The target is a bacterial polymerase nucleotidyl transferase domain-containing protein.

Target sequence: MQRILTEKKNDLKRLCQLLNVKRLYAFGSAVSGEFRDDSDIDFLISFAENLTPEEYADNYFSLHYKLRELFNREIDIVTERTLSNPYFIESVNESKELIYEA

Starting minibinder: NNLSYKEKLQALRIYLREGLKQIKSNWDKGIYESEEEYMSKIPDLIDDTPQIAQKVFKIKDLTDVHDVIKESLDEL

Folding the sequences together gives this model.
Amino acid sequence: MQRILTEKKNDLKRLCQLLNVKRLYAFGSAVSGEFRDDSDIDFLISFAENLTPEEYADNYFSLHYKLRELFNREIDIVTERTLSNPYFIESVNESKELIYEA
Amino acid sequence: NNLSYKEKLQALRIYLREGLKQIKSNWDKGIYESEEEYMSKIPDLIDDTPQIAQKVFKIKDLTDVHDVIKESLDEL
Repeated sequence: MQRILTEKKNDLKRLCQLLNVKRLYAFGSAVSGEFRDDSDIDFLISFAENLTPEEYADNYFSLHYKLRELFNREIDIVTERTLSNPYFIESVNESKELIYEA
Repeated sequence: NNLSYKEKLQALRIYLREGLKQIKSNWDKGIYESEEEYMSKIPDLIDDTPQIAQKVFKIKDLTDVHDVIKESLDEL
């Protein structure tokens, strides 16, 4: 896991608690070590199950904005509930590292 | 320019409206086994929307995407 992620781990945990994140993983280049100054950071996320649609949308976008601010770069969010491509699932599972679990 | 951007936002609104209509229709027809399953479909649609907005409609401003989503949810 890249140093940029480990340095921000406590901030990440705080954001997850604030925004009702159930699980947060990093995957892709932020884990594999081929990470550049202009690389996106890929996160795999699940939210708590009891959110209303409005709460879900507000928390999703707040998390996205706060992650972009925290890392000063583009962020890709993938949610566990929308993983459907088996080749993509396998690729994500090979590289993913758990950062937060509620 | 502004007209093109407004047309992109309109396309995103139509995408969301049709998705929400389909989810509601499925629930009304008894396709979903529980209220929990029904409620899970709206987050699924929300999760796909930023990628669809960026890749299909070329909308990069997440604030605009968020605003369109909230407006569409309010219309339910």

Every structure here, and every gain, loss or tie in binding, is computed rather than measured.

## Candidate 1: H66F/K70M

According to the prediction, H66F/K70M binds the target worse than the starting design. On binder helix 3, H66 hydrogen-bonds to target D58 and rests against target F61, while K70 forms a salt bridge with the same aspartate. Neither hydrophobic replacement can supply those polar bonds, a plausible cost, although no reliable complex emerges to inspect.

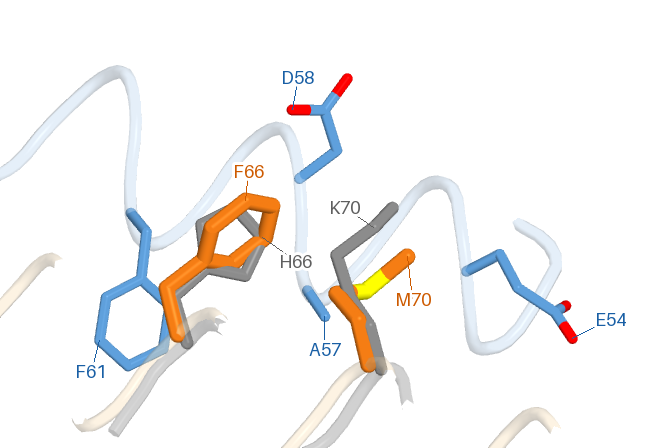
H66F/K70M near target E54, D58 and F61, with old side chains gray, new ones orange and target residues blue. Throughout, dashed lines are the polar contacts of just the one model drawn; only those that persist from model to model count as bonds in the text.

## Candidate 2: S40D/I42N/D44A

For S40D/I42N/D44A, predicted affinity is flat. On binder helix 2, A44 gives up the salt bridge to target R81, but D40 and D47 each form one, which may compensate. Binder N42 still touches target P53, while M39 loses that contact. The starting design stays.

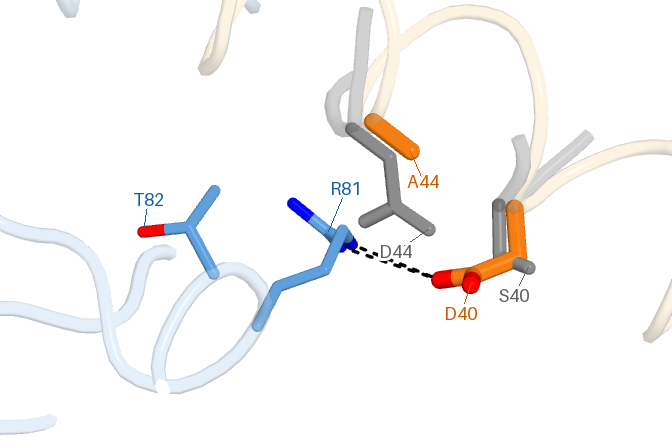
S40D and D44A beside target R81 and T82.

## Candidate 3: H66R

The H66R substitution reduces predicted affinity, and the binder can no longer be placed with confidence. Arginine could in principle pair with target D58, so charge alone seems insufficient. A ring that also hydrogen-bonds may fit better beside target F61.

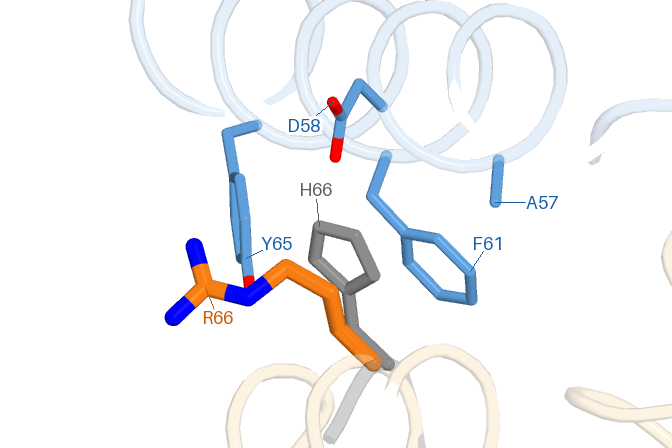
H66R with target A57, D58, F61 and Y65.

## Candidate 4: P43A/I46L/L62K

With P43A/I46L/L62K, the upshot is far worse predicted binding and no dependable bound structure. All three original residues provide packing: P43 against target Y56 and R81, I46 against target Y56 and A57, and loop residue L62 against target F61 and H64. Shrinking, reshaping and charging them together probably disrupts that fit, but no single edit can be blamed.

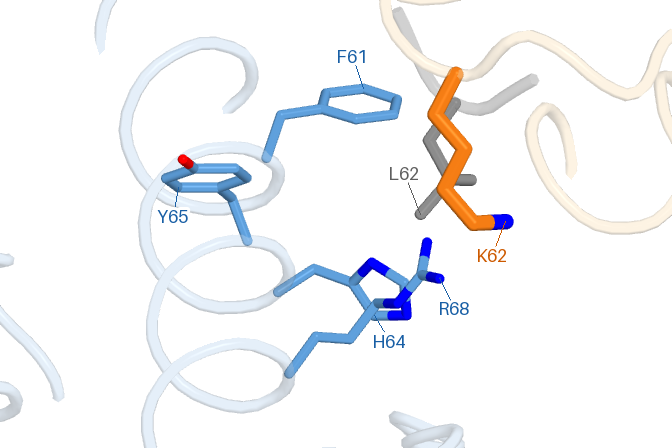
L62K with target F61, H64, Y65 and R68.

## Candidate 5: P43I/D44Y/D67K

Following P43I/D44Y/D67K, modelled binding is greatly enhanced, and this becomes the running best. Binder I43 lies against target P53 and Y56, and I46 also reaches P53. Y44 packs against target R81, whose salt bridge passes to binder D47. Position 67 makes no lasting contact either way. Replacing proline may steady helix 2 and improve hydrophobic coverage, though the edits are not separated.

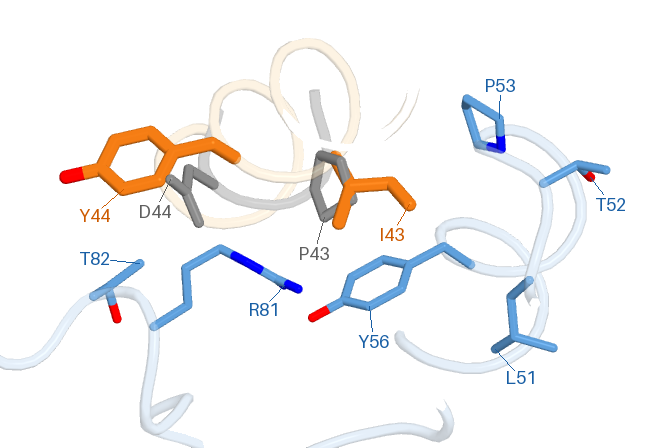
P43I and D44Y among target P53, Y56, R81 and T82.

## Candidate 6: I43W/Y44Q/H66V

I43W/Y44Q/H66V yields a far looser predicted binder than the running best, with no trustworthy placement on the target. Tryptophan may crowd the site at target P53 and Y56, and glutamine removes the ring against target R81. Valine cannot reproduce the hydrogen bonds from binder H66 to target D58 and Y65. Any of these could contribute.

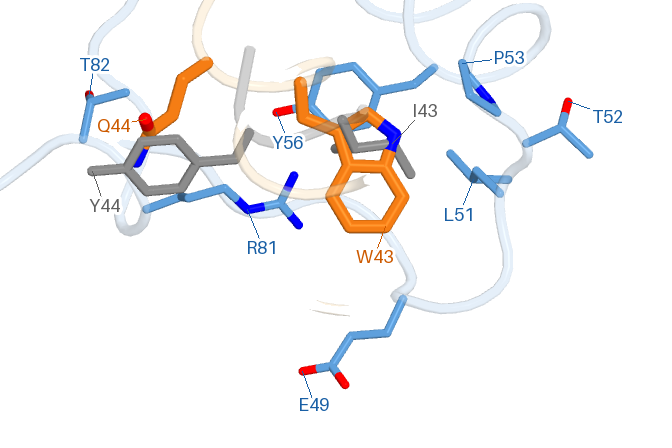
I43W and Y44Q near target L51, P53, Y56 and R81.

## Candidate 7: Y44D/D48S

The prediction has Y44D/D48S binding better than the running best, so both edits carry forward. Restored D44 takes back the salt bridge to target R81 from binder D47. That arginine also gains hydrogen bonds from binder S40 and packing from I43, which may explain the improvement. Position 48 only grazes target T82 before and after, but a benefit from removing its charge cannot be excluded.

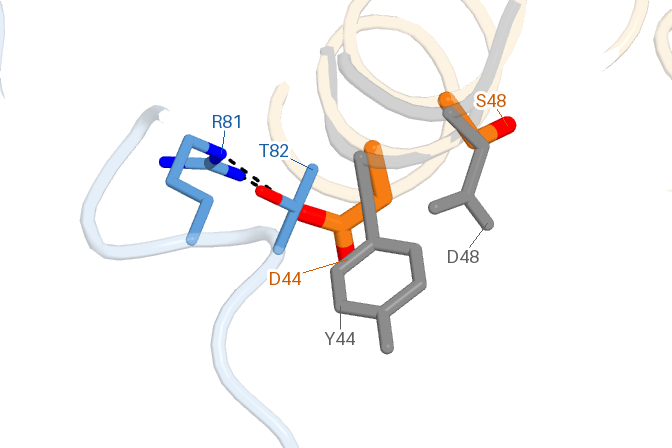
Y44D/D48S beside target R81 and T82.

## Candidate 8: P50F

For P50F, predicted affinity is up, and the edit joins the running best. The proline contacts target Y60 and F61, whereas phenylalanine covers target A57 and Y60. Binder Q54 gains hydrogen bonds to target Y60 and the I77 backbone, and binder K55 pairs with target D76, although binder V65 and I69 leave F61. Both aromatic packing and the removal of a helical proline may help.

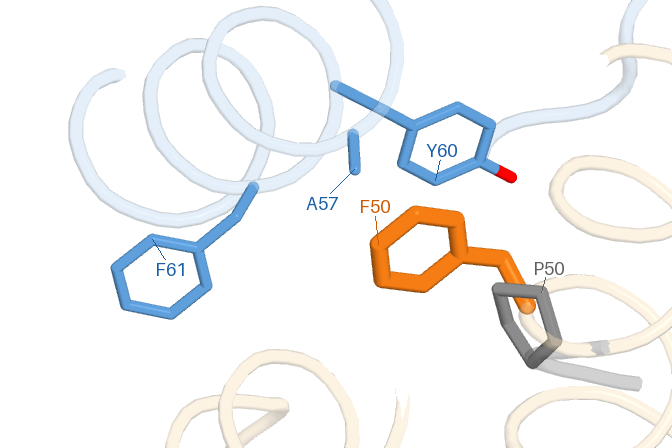
P50F with target A57, Y60 and F61.

## Candidate 9: K70D

The K70D substitution is neutral for predicted affinity and is not kept. Salt bridges to target E54 and D58 disappear, and the new aspartate sits near the like charge of D58. These contacts would suggest a penalty, so they do not explain the tie. Perhaps water screens the charges.

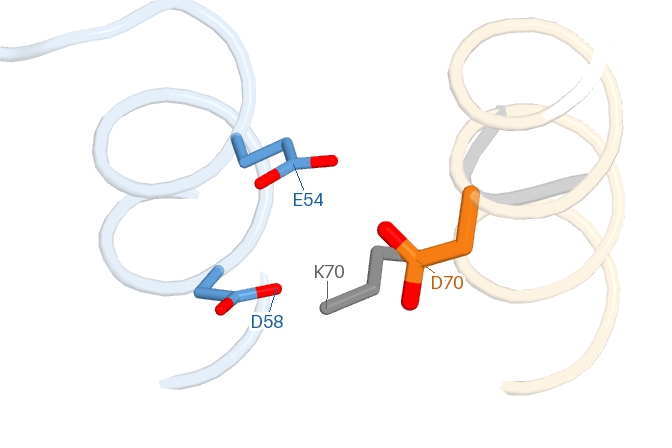
K70D opposite target E54 and D58.

## Candidate 10: K60N/L73Y

With K60N/L73Y, it comes down to about the same predicted binding, and neither edit is kept. Binder loop residue 60 retains its backbone hydrogen bond to target R68, which needs no particular side chain, and adds a hydrogen bond to target E74. Y73 meets target P53 as leucine does.

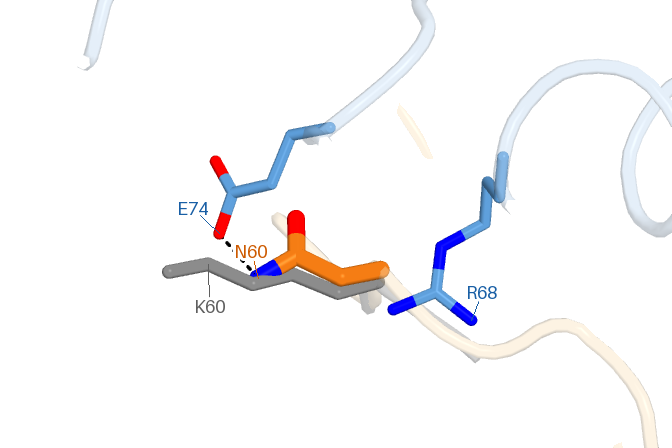
K60N beside target R68 and E74.

## Candidate 11: I43W/D47N/Q51Y

After I43W/D47N/Q51Y, computed binding is reduced. Binder W43 keeps target Y56 but trades P53 and R81 for E49 and L51. N47 holds target Y56 and T79 but loses T82. Y51 forfeits the hydrogen bonds to target Y60 and the I77 backbone. The new tryptophan contacts apparently fail to offset these combined losses along helix 2.

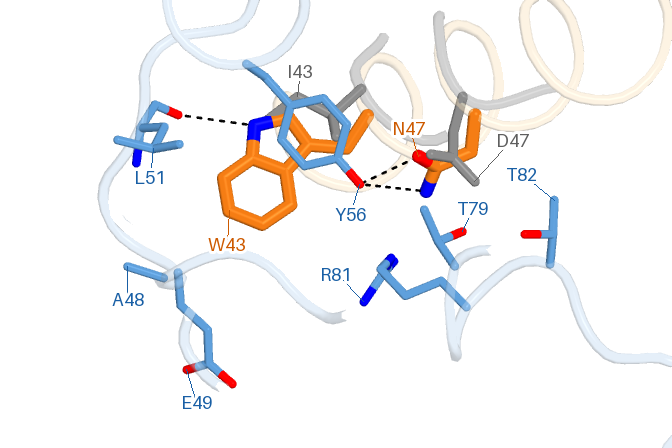
I43W and D47N among target E49, L51, Y56, T79 and T82.

## Candidate 12: S48Y

S48Y gives a binder predicted to be about as tight as the running best, so serine stays. Tyrosine packs against target T82, which serine only brushes. The added contact is probably too peripheral to matter.

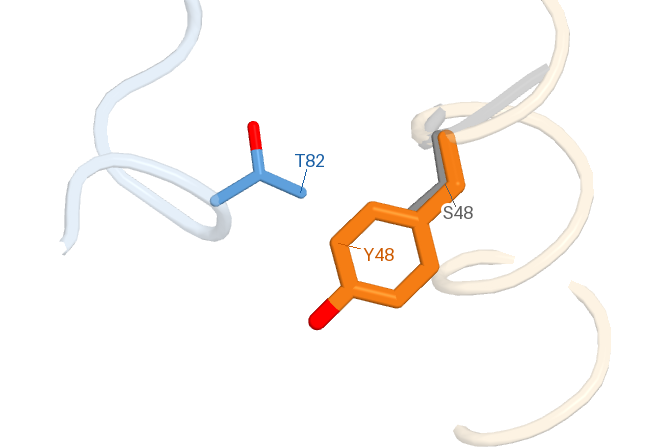
S48Y next to target T82.

## Candidate 13: I42W/L62H/I69F

By the prediction, I42W/L62H/I69F binds worse than the running best. W42 keeps target P53, H62 keeps target F61 and H64, and F69 settles onto target A57. Despite some new packing elsewhere, binder Q54 loses its hydrogen bond to target Y60, and binder L73 leaves P53. Extra bulk may shift the helices, or histidine may be too polar at 62.

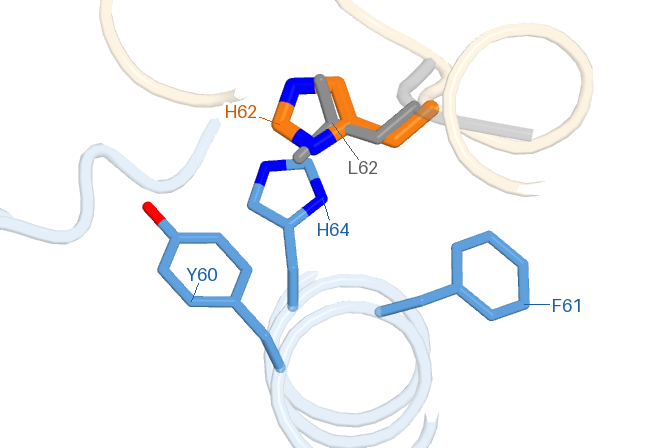
L62H with target Y60, F61 and H64.

## Candidate 14: I69V

For I69V, computed affinity reads flat, and isoleucine stays. Both side chains only skim target A57, so trimming this helix 3 residue seems to cost the interface little.

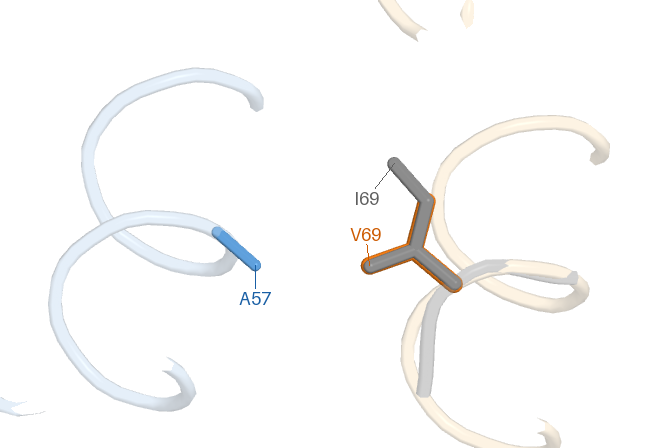
I69V near target A57.

## Candidate 15: K60Q/H66Y/L73S

The K60Q/H66Y/L73S combination is neutral for modelled affinity and is not adopted. Like histidine, Y66 lies against target A57, D58 and F61 and hydrogen-bonds to D58, consistent with a preference for a polar ring. Binder Q60 keeps the backbone bond to target R68 and adds a hydrogen bond to target E74, while S73 loses target P53.

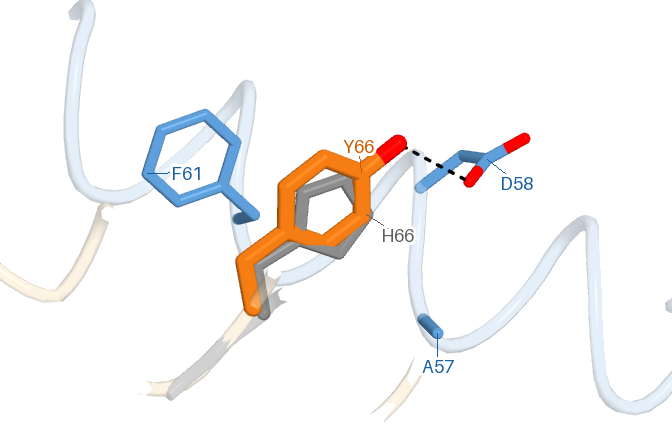
H66Y with target A57, D58 and F61.

## Candidate 16: M39Q/Q51N

The short story on M39Q/Q51N is that predicted binding stays about the same, so the running best stands. Binder Q39 preserves the contact with target P53. The shorter N51 no longer reaches target Y60 or the I77 backbone, a loss perhaps tolerated because binder Q54 serves the same partners.

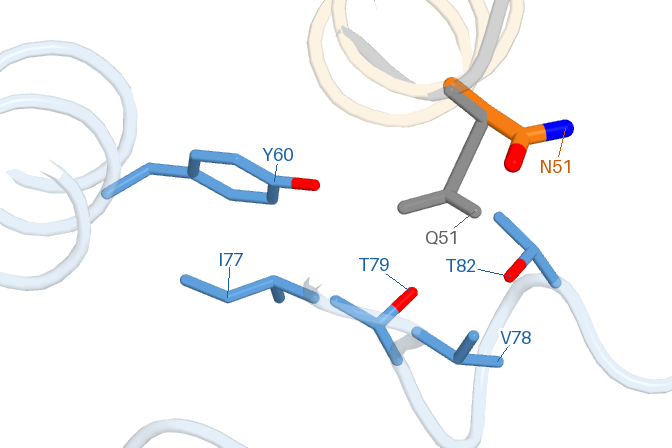
Q51N near target Y60, I77 and T79.

## Candidate 17: S40N/Q54R/T63S

Following S40N/Q54R/T63S, expected binding is essentially unaltered, and the edits are set aside. N40 loses the hydrogen bonds to target R81, and S63 still touches target F61. R54 exchanges its bonds to target Y60 and I77 for a salt bridge with target D76, so gains and losses may cancel.

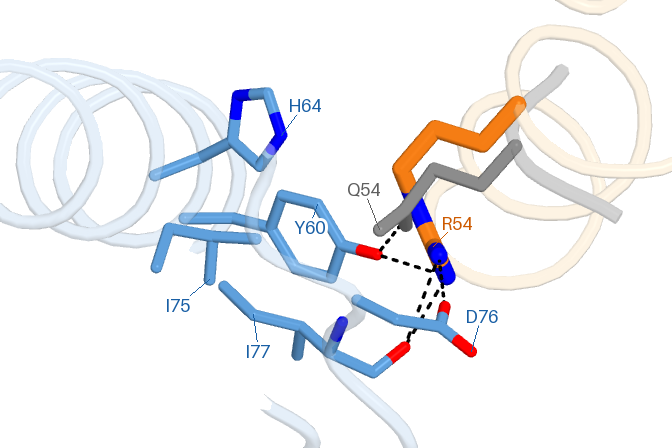
Q54R with target Y60, D76 and I77.

## The overall best

Candidate 8 is the overall best, with far better predicted binding than the start. It carries P43I/D48S/P50F/D67K, with position 44 back at aspartate.

Final sequence: NNLSYKEKLQALRIYLREGLKQIKSNWDKGIYESEEEYMSKIIDLIDSTFQIAQKVFKIKDLTDVHKVIKESLDEL

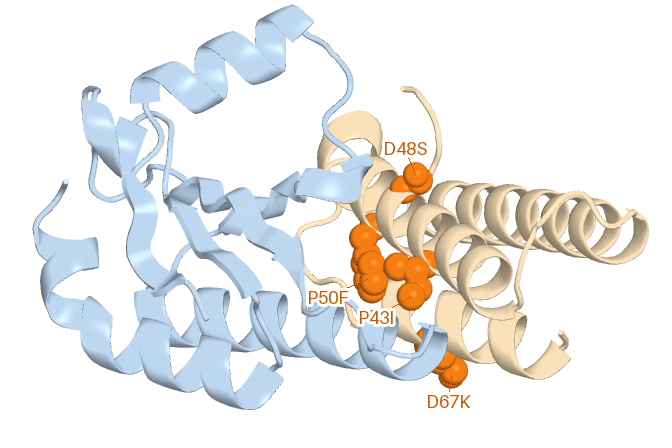
The final complex, with the target pale blue, the binder pale orange and side chains that differ from the start as orange spheres.

## What this target wants

The predictions favor hydrophobic side chains along binder helix 2, where I43, I46 and F50 cover target P53, Y56, A57 and Y60. Of the retained edits, only P50F is tested alone. Polar residues border this patch: binder S40 and D44 engage target R81, D47 bonds to target Y56, T79 and T82, and Q54 and K55 reach the target strand at D76 and I77. Around target F61, the predictions favor leucine at binder 62 and, at 66, a histidine or tyrosine that can hydrogen-bond to target D58.

They disfavor proline at binder 50 and arginine at 66. Proline or tryptophan at 43, polar residues at 62, purely hydrophobic residues at 66 and extra bulk at 42 and 69 are also suspect, though only from combined edits. Binder positions 48, 60, 70 and 73 tolerate substantial changes, and adding contacts at such edges brings no predicted gain.